The target was a winged helix-turn-helix transcriptional regulator from Cryptosporangium.

Target sequence: MLSETPDEDACAQVLGVISRIGNKWTMLVLGRLRTGPRHFGELRRSVTGISHRMLTLTLRDLEADGFVTRRADPPHVKYALTERGVRMLDSVLALAAIAIDKK

Starting minibinder: SNLSQAQKKKILGELEDKMGDFNEENPDLGDKVDKKLSEALEQVKPAPETVVIILVDDDGQKYKLTVTLTFDKNGNVIKVDYKLEKQ

Folding the sequences together gives this model.
């Protein structure tokens, strides 16, 4: 929640997050993790058209922002939403609902 | 006869899962594997087969990827193995 008089640093942080989640791949990857942890290959195949390069970049950005974490699950690593990631996904879905609901 | 689309999808998916760490650490090479293996599989028949792919990353480092395919008597893919050698 922004303060009643947001400073420039807070606004920049919010805009940075919006910029990172405002792309197609970020939204789709977050959505695929909603139902549980996924390893890299599962995610790549489930998000139609995403390349290994783009998925890696997307996951790295999401991890750096604290929305996704890597969990050991031999023989692979699985990606999962953090609590912060779940709240972010809920916010993204709310925005998407507004965008689709043209009144 | 040549591999069906379902056989190709299974081979590509199983290899992708086995190479997960490599693909994550080297995503551009992972994309090259998808492309090159898809192309090579057009010529593969459902019989014991080894497919060799040469990969070169942006730094010029070469890798030799050897994919070994095993089929049952009905032509179903039962095993996908790989060996990756840095050259």
């Amino acid at each position: 929640m922004l303060s009643e008089t947001p400073d420039e640093d807070a606004c920049a942080q919010v805009l940075g997050v919006i910029s990172r989640i405002g792309n197609k791949w970020t939204m789709l990857v977050l959505g695929r993790l909603r139902t549980g942890p996924r390893h890299f290959g599962e995610l790549r195949r489930s998000v139609t058209g995403i390349s290994h390069r783009m998925l890696t970049l997307t996951l790295r950005d999401l991890e750096a922002d604290g929305f996704v974490t890597r969990r050991a699950d031999p023989p692979h690593v699985k990606y999962a939403l953090t609590e912060r990631g779940v709240r972010m996904l809920d916010s993204v879905l709310a925005l998407a609902a507004i965008a689709i609901d043209k009144k | 006869s040549n591999l069906s689309q379902a056989q190709k999808k299974k081979i590509l998916g199983e290899l992708e899962d086995k190479m997960g760490d490599f693909n994550e650490e080297n995503p551009d090479l992972g994309d090259k594997v998808d492309k090159k293996l898809s192309e090579a599989l057009e010529q593969v028949k459902p019989a014991p087969e080894t497919v060799v792919i040469i990969l070169v990353d942006d730094d010029g480092q070469k890798y030799k990827l050897t994919v070994t395919l095993t089929f049952d008597k009905n032509g179903n893919v039962i095993k996908v193995d790989y060996k990756l050698e840095k050259q």

None of this was measured: the structures and the binding outcomes are all computed predictions.

Round 1 made L12K, D21L and N23L in the binder's first helix. Leu12 had no lasting target contact, Asp21 grazed target Val77, and Asn23 lay against target His52. Compared with the starting design, the trio was predicted to enhance affinity greatly, and it became the reference, the design that subsequent mutations were built on and judged against.

Leu21 nestled against target Pro74, Pro75 and Val77, and both it and binder Gly20 formed backbone hydrogen bonds with Pro75. Binder Glu24 picked up target Val77 and binder Glu25 paired with target Arg70, while binder Asp34 lost its salt bridge to target Arg44. Lys12 stayed clear of the target, and Leu23 only brushed its Phe40 and His52. Leucine plausibly suited the nonpolar patch better than aspartate, though this round could not separate the mutations.

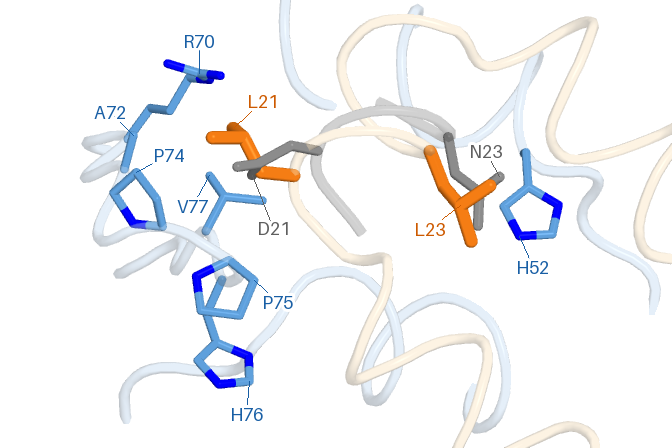
D21L and N23L near target His52, Pro74, Pro75 and Val77, with old side chains gray, new ones orange and target residues blue. Dashes in these pictures mark polar contacts in a single prediction; the text goes by what most predictions agree on, which may be fewer bonds.

Round 2 tried D17Q. Binder Asp17 had a salt bridge to target Arg45 and a hydrogen bond involving backbone with target His76. The short version: likely much worse binding, so the reference stayed. No reliable bound arrangement emerged. Glutamine is longer and uncharged, so losing the charge pairing with Arg45 was a reasonable suspect.

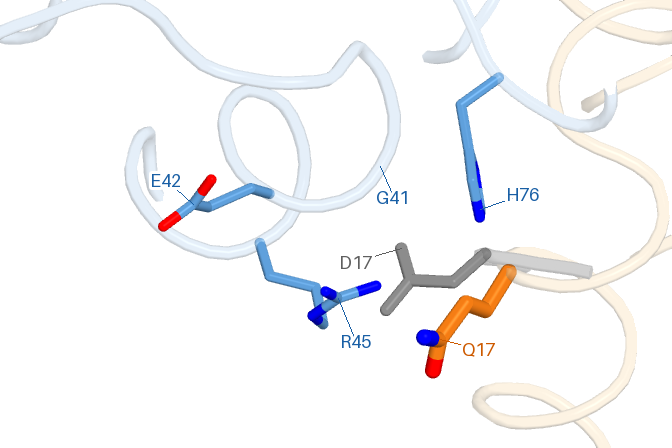
D17Q beside target Glu42, Arg45 and His76.

Round 3 combined K18P and D31E. Binder Lys18 skimmed target Pro75. Asp31, in the binder's second helix, sat against target Ser51 and His52, hydrogen bonding to His52 and to the backbone of His52 and Arg53. Here's what the pair did in the prediction: it lowered affinity sharply, and was dropped. The complex could not be modelled with confidence. Proline may have disrupted the helix, or the longer glutamate may have overshot the backbone it needed to meet.

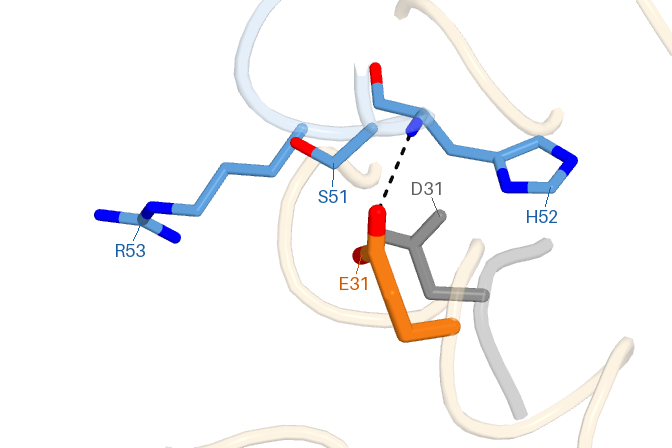
D31E beside target Ser51, His52 and Arg53.

Round 4 paired E16G with E24Q. Binder Glu16 rested on target Gly41 and Arg44, formed salt bridges with Arg44 and Arg45, and hydrogen bonded to His52. Binder Glu24 lay on target Phe40 and Val77, with a salt bridge to Arg70 and a hydrogen bond to Tyr79. Predicted affinity class: severely compromised, and the pair was discarded. Its placement on the target was uncertain. Both mutations removed a charge facing arginine, and glycine also tends to loosen helices, so either could have been responsible.

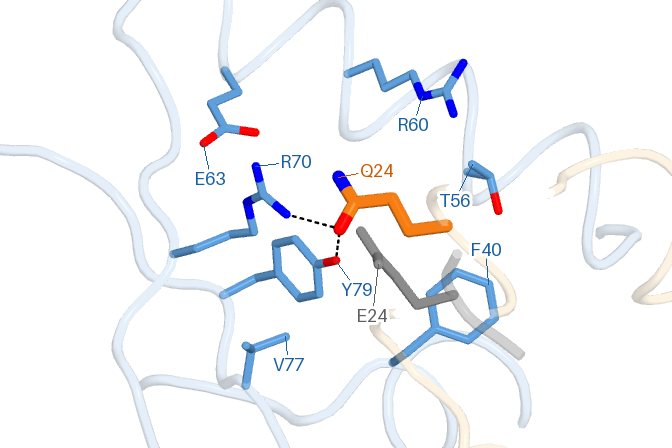
E24Q among target Phe40, Arg70, Val77 and Tyr79.

Round 5 brought D17N and E25D, at the binder residues that paired with target Arg45 and Arg70, respectively. Compared with the reference, this variant was predicted to reduce affinity greatly and was set aside. It gave no dependable complex. Asparagine keeps aspartate's size without its charge, which fitted the suspicion from D17Q, but shortening Glu25 could also have pulled it out of reach of Arg70.

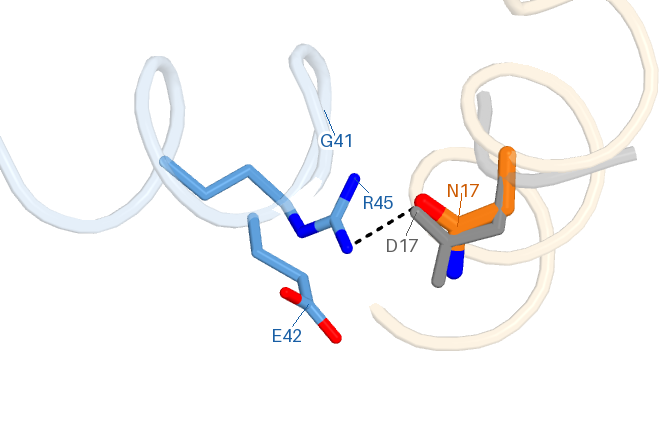
D17N beside target Gly41, Glu42 and Arg45.

Round 6 made G13N, E16A and E24K. Binder Gly13 hydrogen bonded through its backbone to target Arg45, Glu16 engaged target Arg44 and Arg45, and Glu24 engaged target Arg70. In short: likely far weaker binding, and the reference held. The model could not settle on a binding mode. Alanine cannot form salt bridges, lysine would put a positive charge next to Arg70, and asparagine might crowd Arg45, with no way to divide the blame.

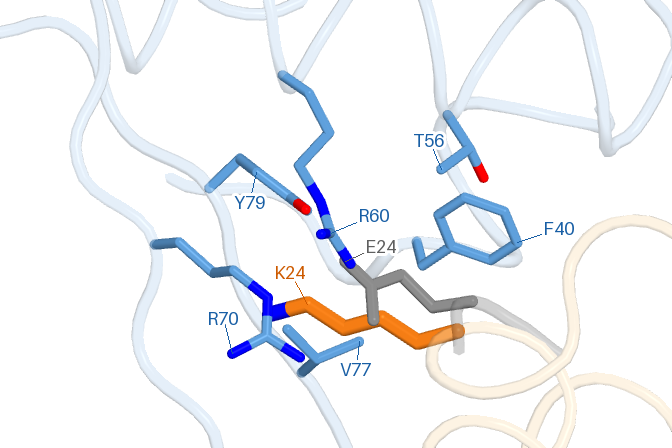
E24K, laid onto the earlier design's pose, near target Phe40, Arg70 and Tyr79.

Round 7 introduced L21R, D28E and D31E. Binder Leu21 covered target Pro74, Pro75 and Val77, Asp28 paired with target Arg53, and Asp31 held the target backbone at His52 and Arg53. What these did to modelled affinity was lower it steeply, so none was kept. There were no trustworthy contacts to inspect. Arginine seemed a poor match for a nonpolar patch near target Arg70, though lengthening either aspartate may also have hurt.

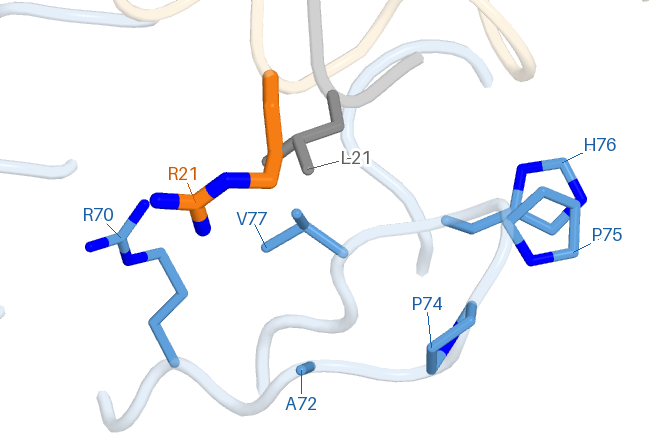
L21R near target Arg70, Pro74, Pro75 and Val77.

Round 8 tested E24V alone. Binder Glu24 had combined nonpolar contact at target Phe40 and Val77 with polar bonds to Arg70 and Tyr79. Expected affinity class: heavily compromised, leaving the reference in place. Valine still touched Phe40 and Val77 and gained a backbone hydrogen bond to target Arg60, but the bonds to Arg70 and Tyr79 were gone. Binder Gly20 and Leu21 also lost their backbone bonds to target Pro75. Nonpolar contact alone apparently could not replace the carboxylate.

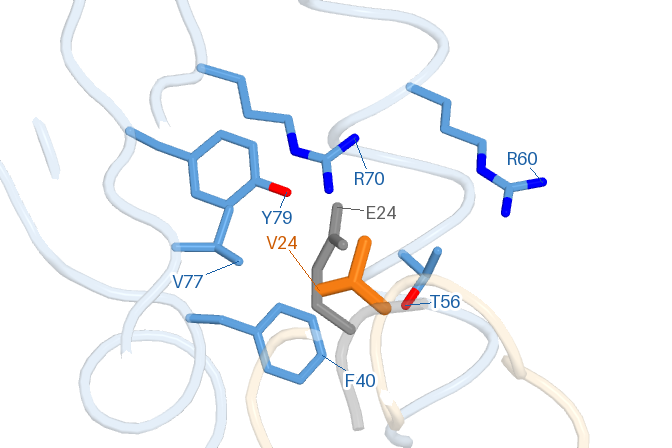
E24V among target Phe40, Arg60, Arg70, Val77 and Tyr79.

Round 9 made Q7N in the binder's first helix and I54F in its first strand. Neither original residue had a persistent target contact. Against the reference, the pair was predicted to enhance affinity, and it became the new reference. The new residues did not engage the target either, although target Arg53 switched its salt bridge from binder Asp28 to binder Asp58. An effect on the binder's own fold was possible, but the contacts did not explain the gain.

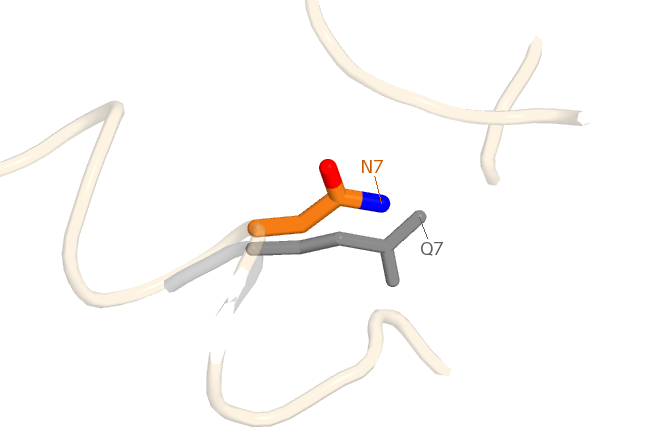
Q7N, with no target residue close enough to draw.

Round 10 combined L21E and D31Q. Binder Leu21 now lay against target Ala72, Pro74 and Val77, while Asp31 still gripped the target around His52. The short version: likely much poorer binding, so both were dropped. No convincing complex was found. Glutamate would bring charge onto a nonpolar surface, and glutamine would give up aspartate's charge and short reach, either of which could have been costly.

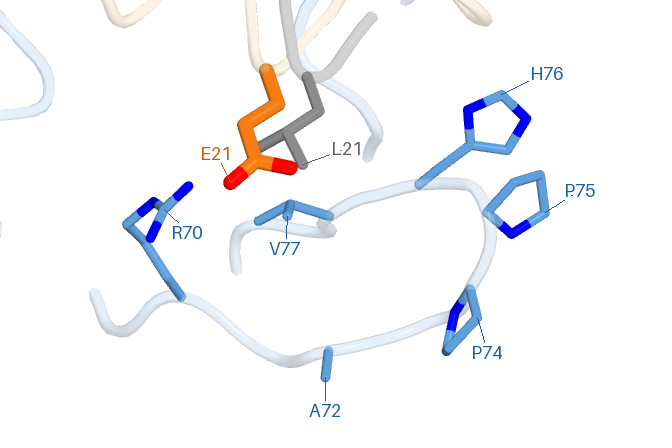
L21E near target Ala72, Pro74, Pro75 and Val77.

Round 11 tried E24D. Binder Glu24 was touching target Phe40, Val77 and Tyr79, and bonding to Arg70 and Tyr79. Here's what it did in the model: it lowered affinity, and the reference was retained. Aspartate kept all those partners and added a salt bridge to target Arg60. However, binder Gly20 lost its bond to target Pro75, Leu21 slipped off target Val77, and Pro27 left target His52. The shorter side chain probably satisfied its partners by shifting the binder, suggesting that length mattered as well as charge.

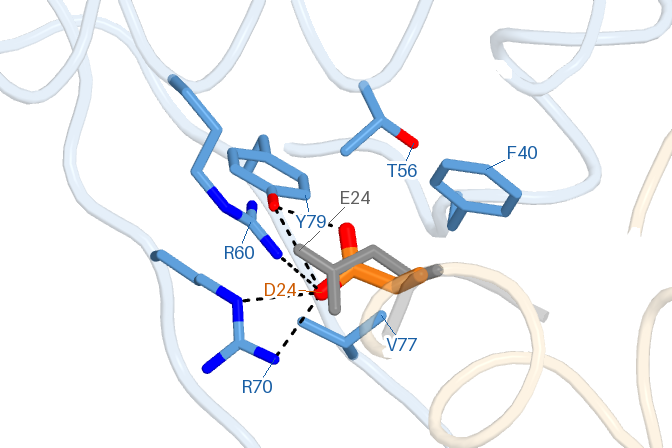
E24D among target Phe40, Arg60, Arg70, Val77 and Tyr79.

Round 12 paired E24K with D34N. Binder Glu24 held target Arg70 and Tyr79, whereas Asp34 only grazed target Arg44 and His52. Computed affinity class: badly compromised, and neither was carried forward. The binder had no well-defined position on the target. Reversing the charge beside Arg70 was the likelier cause, given how little Asp34 touched, but it was not isolated.

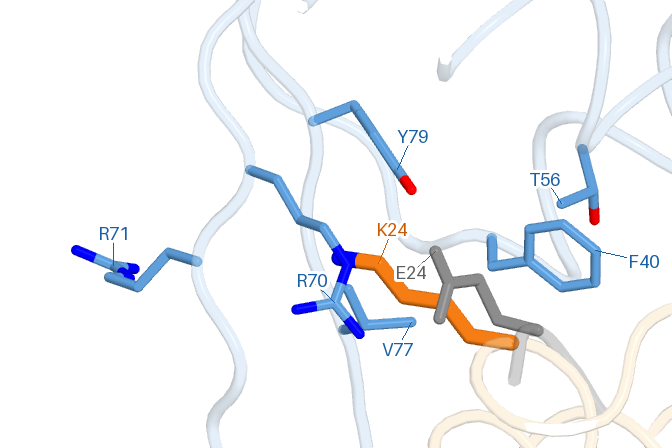
E24K, superimposed on the earlier design's pose, near target Arg70, Val77 and Tyr79.

Round 13 made G13Y and E24F, replacing the binder glycine bonded to target Arg45 and the glutamate set between target Phe40, Arg70 and Tyr79. Relative to the reference, these were predicted to reduce affinity markedly and were rejected. No credible docking resulted. Tyrosine may have been too bulky for the close backbone approach, and phenylalanine, despite its aromatic neighbours, could not supply glutamate's polar bonds.

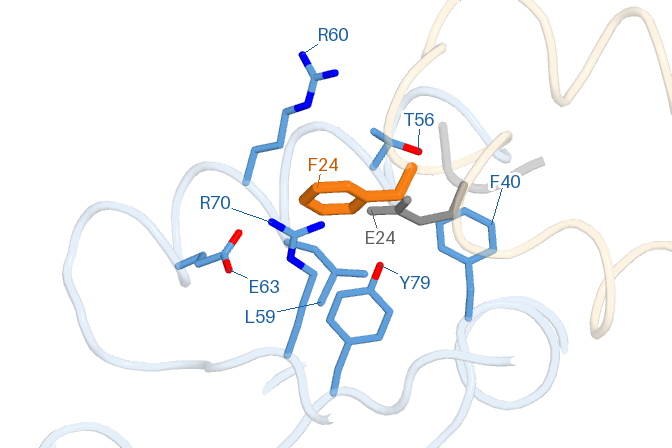
E24F among target Phe40, Arg60, Arg70 and Tyr79.

Round 14 brought E16D, E24N and E25T. Binder Glu16 paired with target Arg44 and Arg45, and both Glu24 and Glu25 paired with target Arg70. In brief: likely far worse binding, with the reference unchanged. The modelled complex was unreliable. Arg70 was deprived of both acidic partners while the acid at position 16 was shortened, and any of these losses could have contributed.

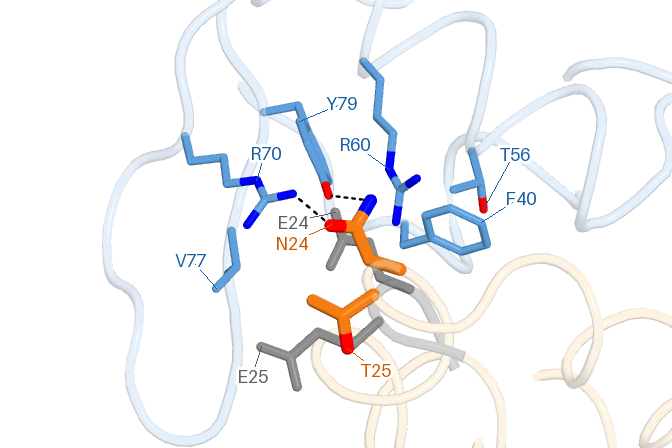
E24N and E25T near target Phe40, Arg70 and Tyr79.

Round 15 tested L21I. Binder Leu21 sat on target Ala72, Pro74 and Val77, with a backbone bond to Pro75. What this did to predicted affinity was lower it, so leucine stayed. Isoleucine kept the backbone bond and touched target Pro74, Pro75, His76 and Val77, but no longer Ala72. Binder Asp17 traded its hydrogen bond to His76 for simple contact. Branching closer to the backbone presumably fitted less well, even with similar hydrophobicity.

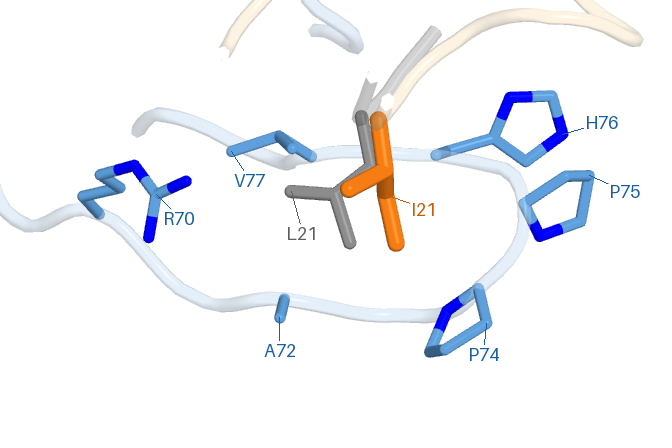
L21I near target Ala72, Pro74, Pro75, His76 and Val77.

Round 16 tried E16L, at the binder glutamate that contacted target Gly41, Arg44, Arg45 and His52. Predicted affinity class: strongly compromised, and the mutation was dropped. The binder could not be placed with any certainty. Leucine offers comparable bulk and suits a helix, so the missing carboxylate was the probable cause.

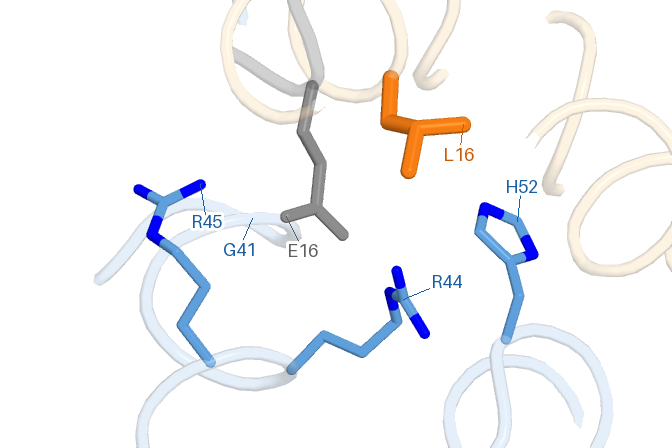
E16L among target Gly41, Arg44, Arg45 and His52.

Round 17 made K45S in a binder loop, where Lys45 had no sustained target contact. Compared with the reference, it was predicted to enhance affinity, and it took over as the reference. Ser45 made no steady contact either, and target Arg53 switched back from binder Asp58 to Asp28. Removing a positive charge might have helped against this arginine-rich surface, but the contacts offered no clear explanation.

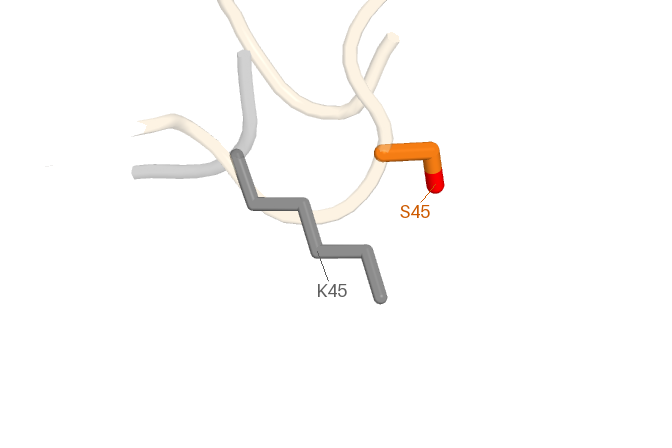
K45S, with the old binder laid onto the new pose and no target residue near enough to draw.

Round 18 tested L21D, restoring the starting residue where binder Leu21 covered target Ala72, Pro74, Pro75 and Val77. The short version: likely much worse binding, so it was not kept. Aspartate merely brushed Val77. The backbone bonds to Pro75 vanished, as did binder Glu24's contact with Val77 and binder Glu25's salt bridge to target Arg70. This undid much of what had appeared in round 1, supporting leucine as a major source of that gain, probably by seating the neighbouring residues too.

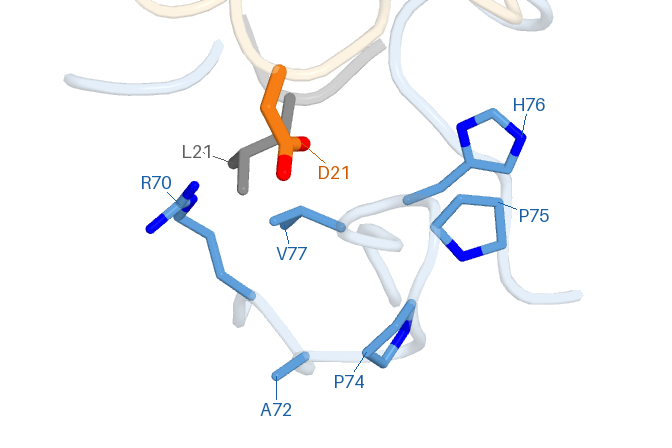
L21D near target Arg70, Ala72, Pro74, Pro75 and Val77.

Round 19 combined E24Q and D31K. Binder Glu24 bonded to target Arg70 and Tyr79, and Asp31 to the target backbone at His52 and Arg53. Here's what the pair did in the prediction: it lowered affinity drastically, and was discarded. No bound structure could be trusted. Glutamine removed a salt bridge partner, and lysine cannot accept hydrogen bonds as aspartate does, so both were plausible causes.

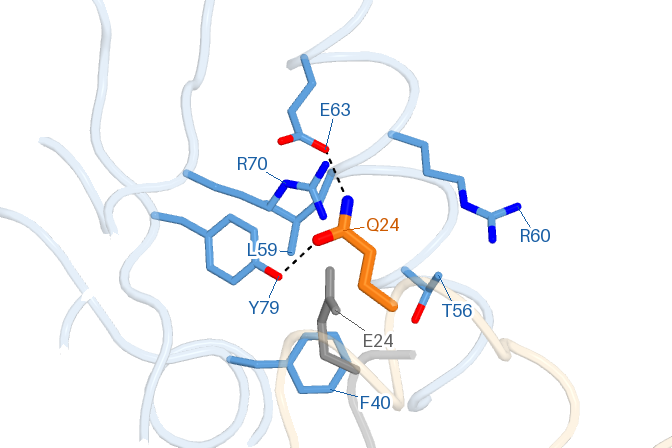
E24Q among target Phe40, Arg60, Arg70 and Tyr79.

The best design overall was the round 17 reference, carrying Q7N, L12K, D21L, N23L, K45S and I54F. It had a confidently modelled interface and was predicted to bind far better than the start.

Final sequence: SNLSQANKKKIKGELEDKMGLFLEENPDLGDKVDKKLSEALEQVSPAPETVVIFLVDDDGQKYKLTVTLTFDKNGNVIKVDYKLEKQ

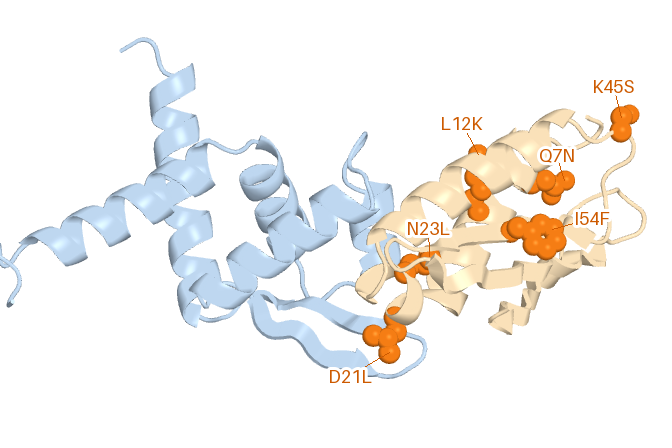
The final complex, with the target pale blue, the binder pale orange and side chains that differ from the start as orange spheres.

For this target, the predictions favored acidic side chains facing its arginines, arranged around a well-fitted leucine. The best-supported binder positions were Glu16 against target Arg44 and Arg45, Asp17 against Arg45, Leu21 on the Ala72, Pro74, Pro75 and Val77 patch, and Glu24 reaching Arg70 and Tyr79. Each fared worse when changed alone, and even isoleucine at 21 or aspartate at 24 fell short.

The predictions also leaned toward keeping binder Gly13 small beside target Arg45, Glu25 and Asp28 acidic for target Arg70 and Arg53, and Asp31 short and acidic against the target backbone at His52 and Arg53, although these were only changed alongside other positions. Binder Gly20 and Pro27 contributed contacts but were never varied. The changes to avoid were neutralizing or reversing the interface acids, altering their reach, and putting charge at position 21. Positions away from the interface offered further predicted gains, for reasons that remained unclear.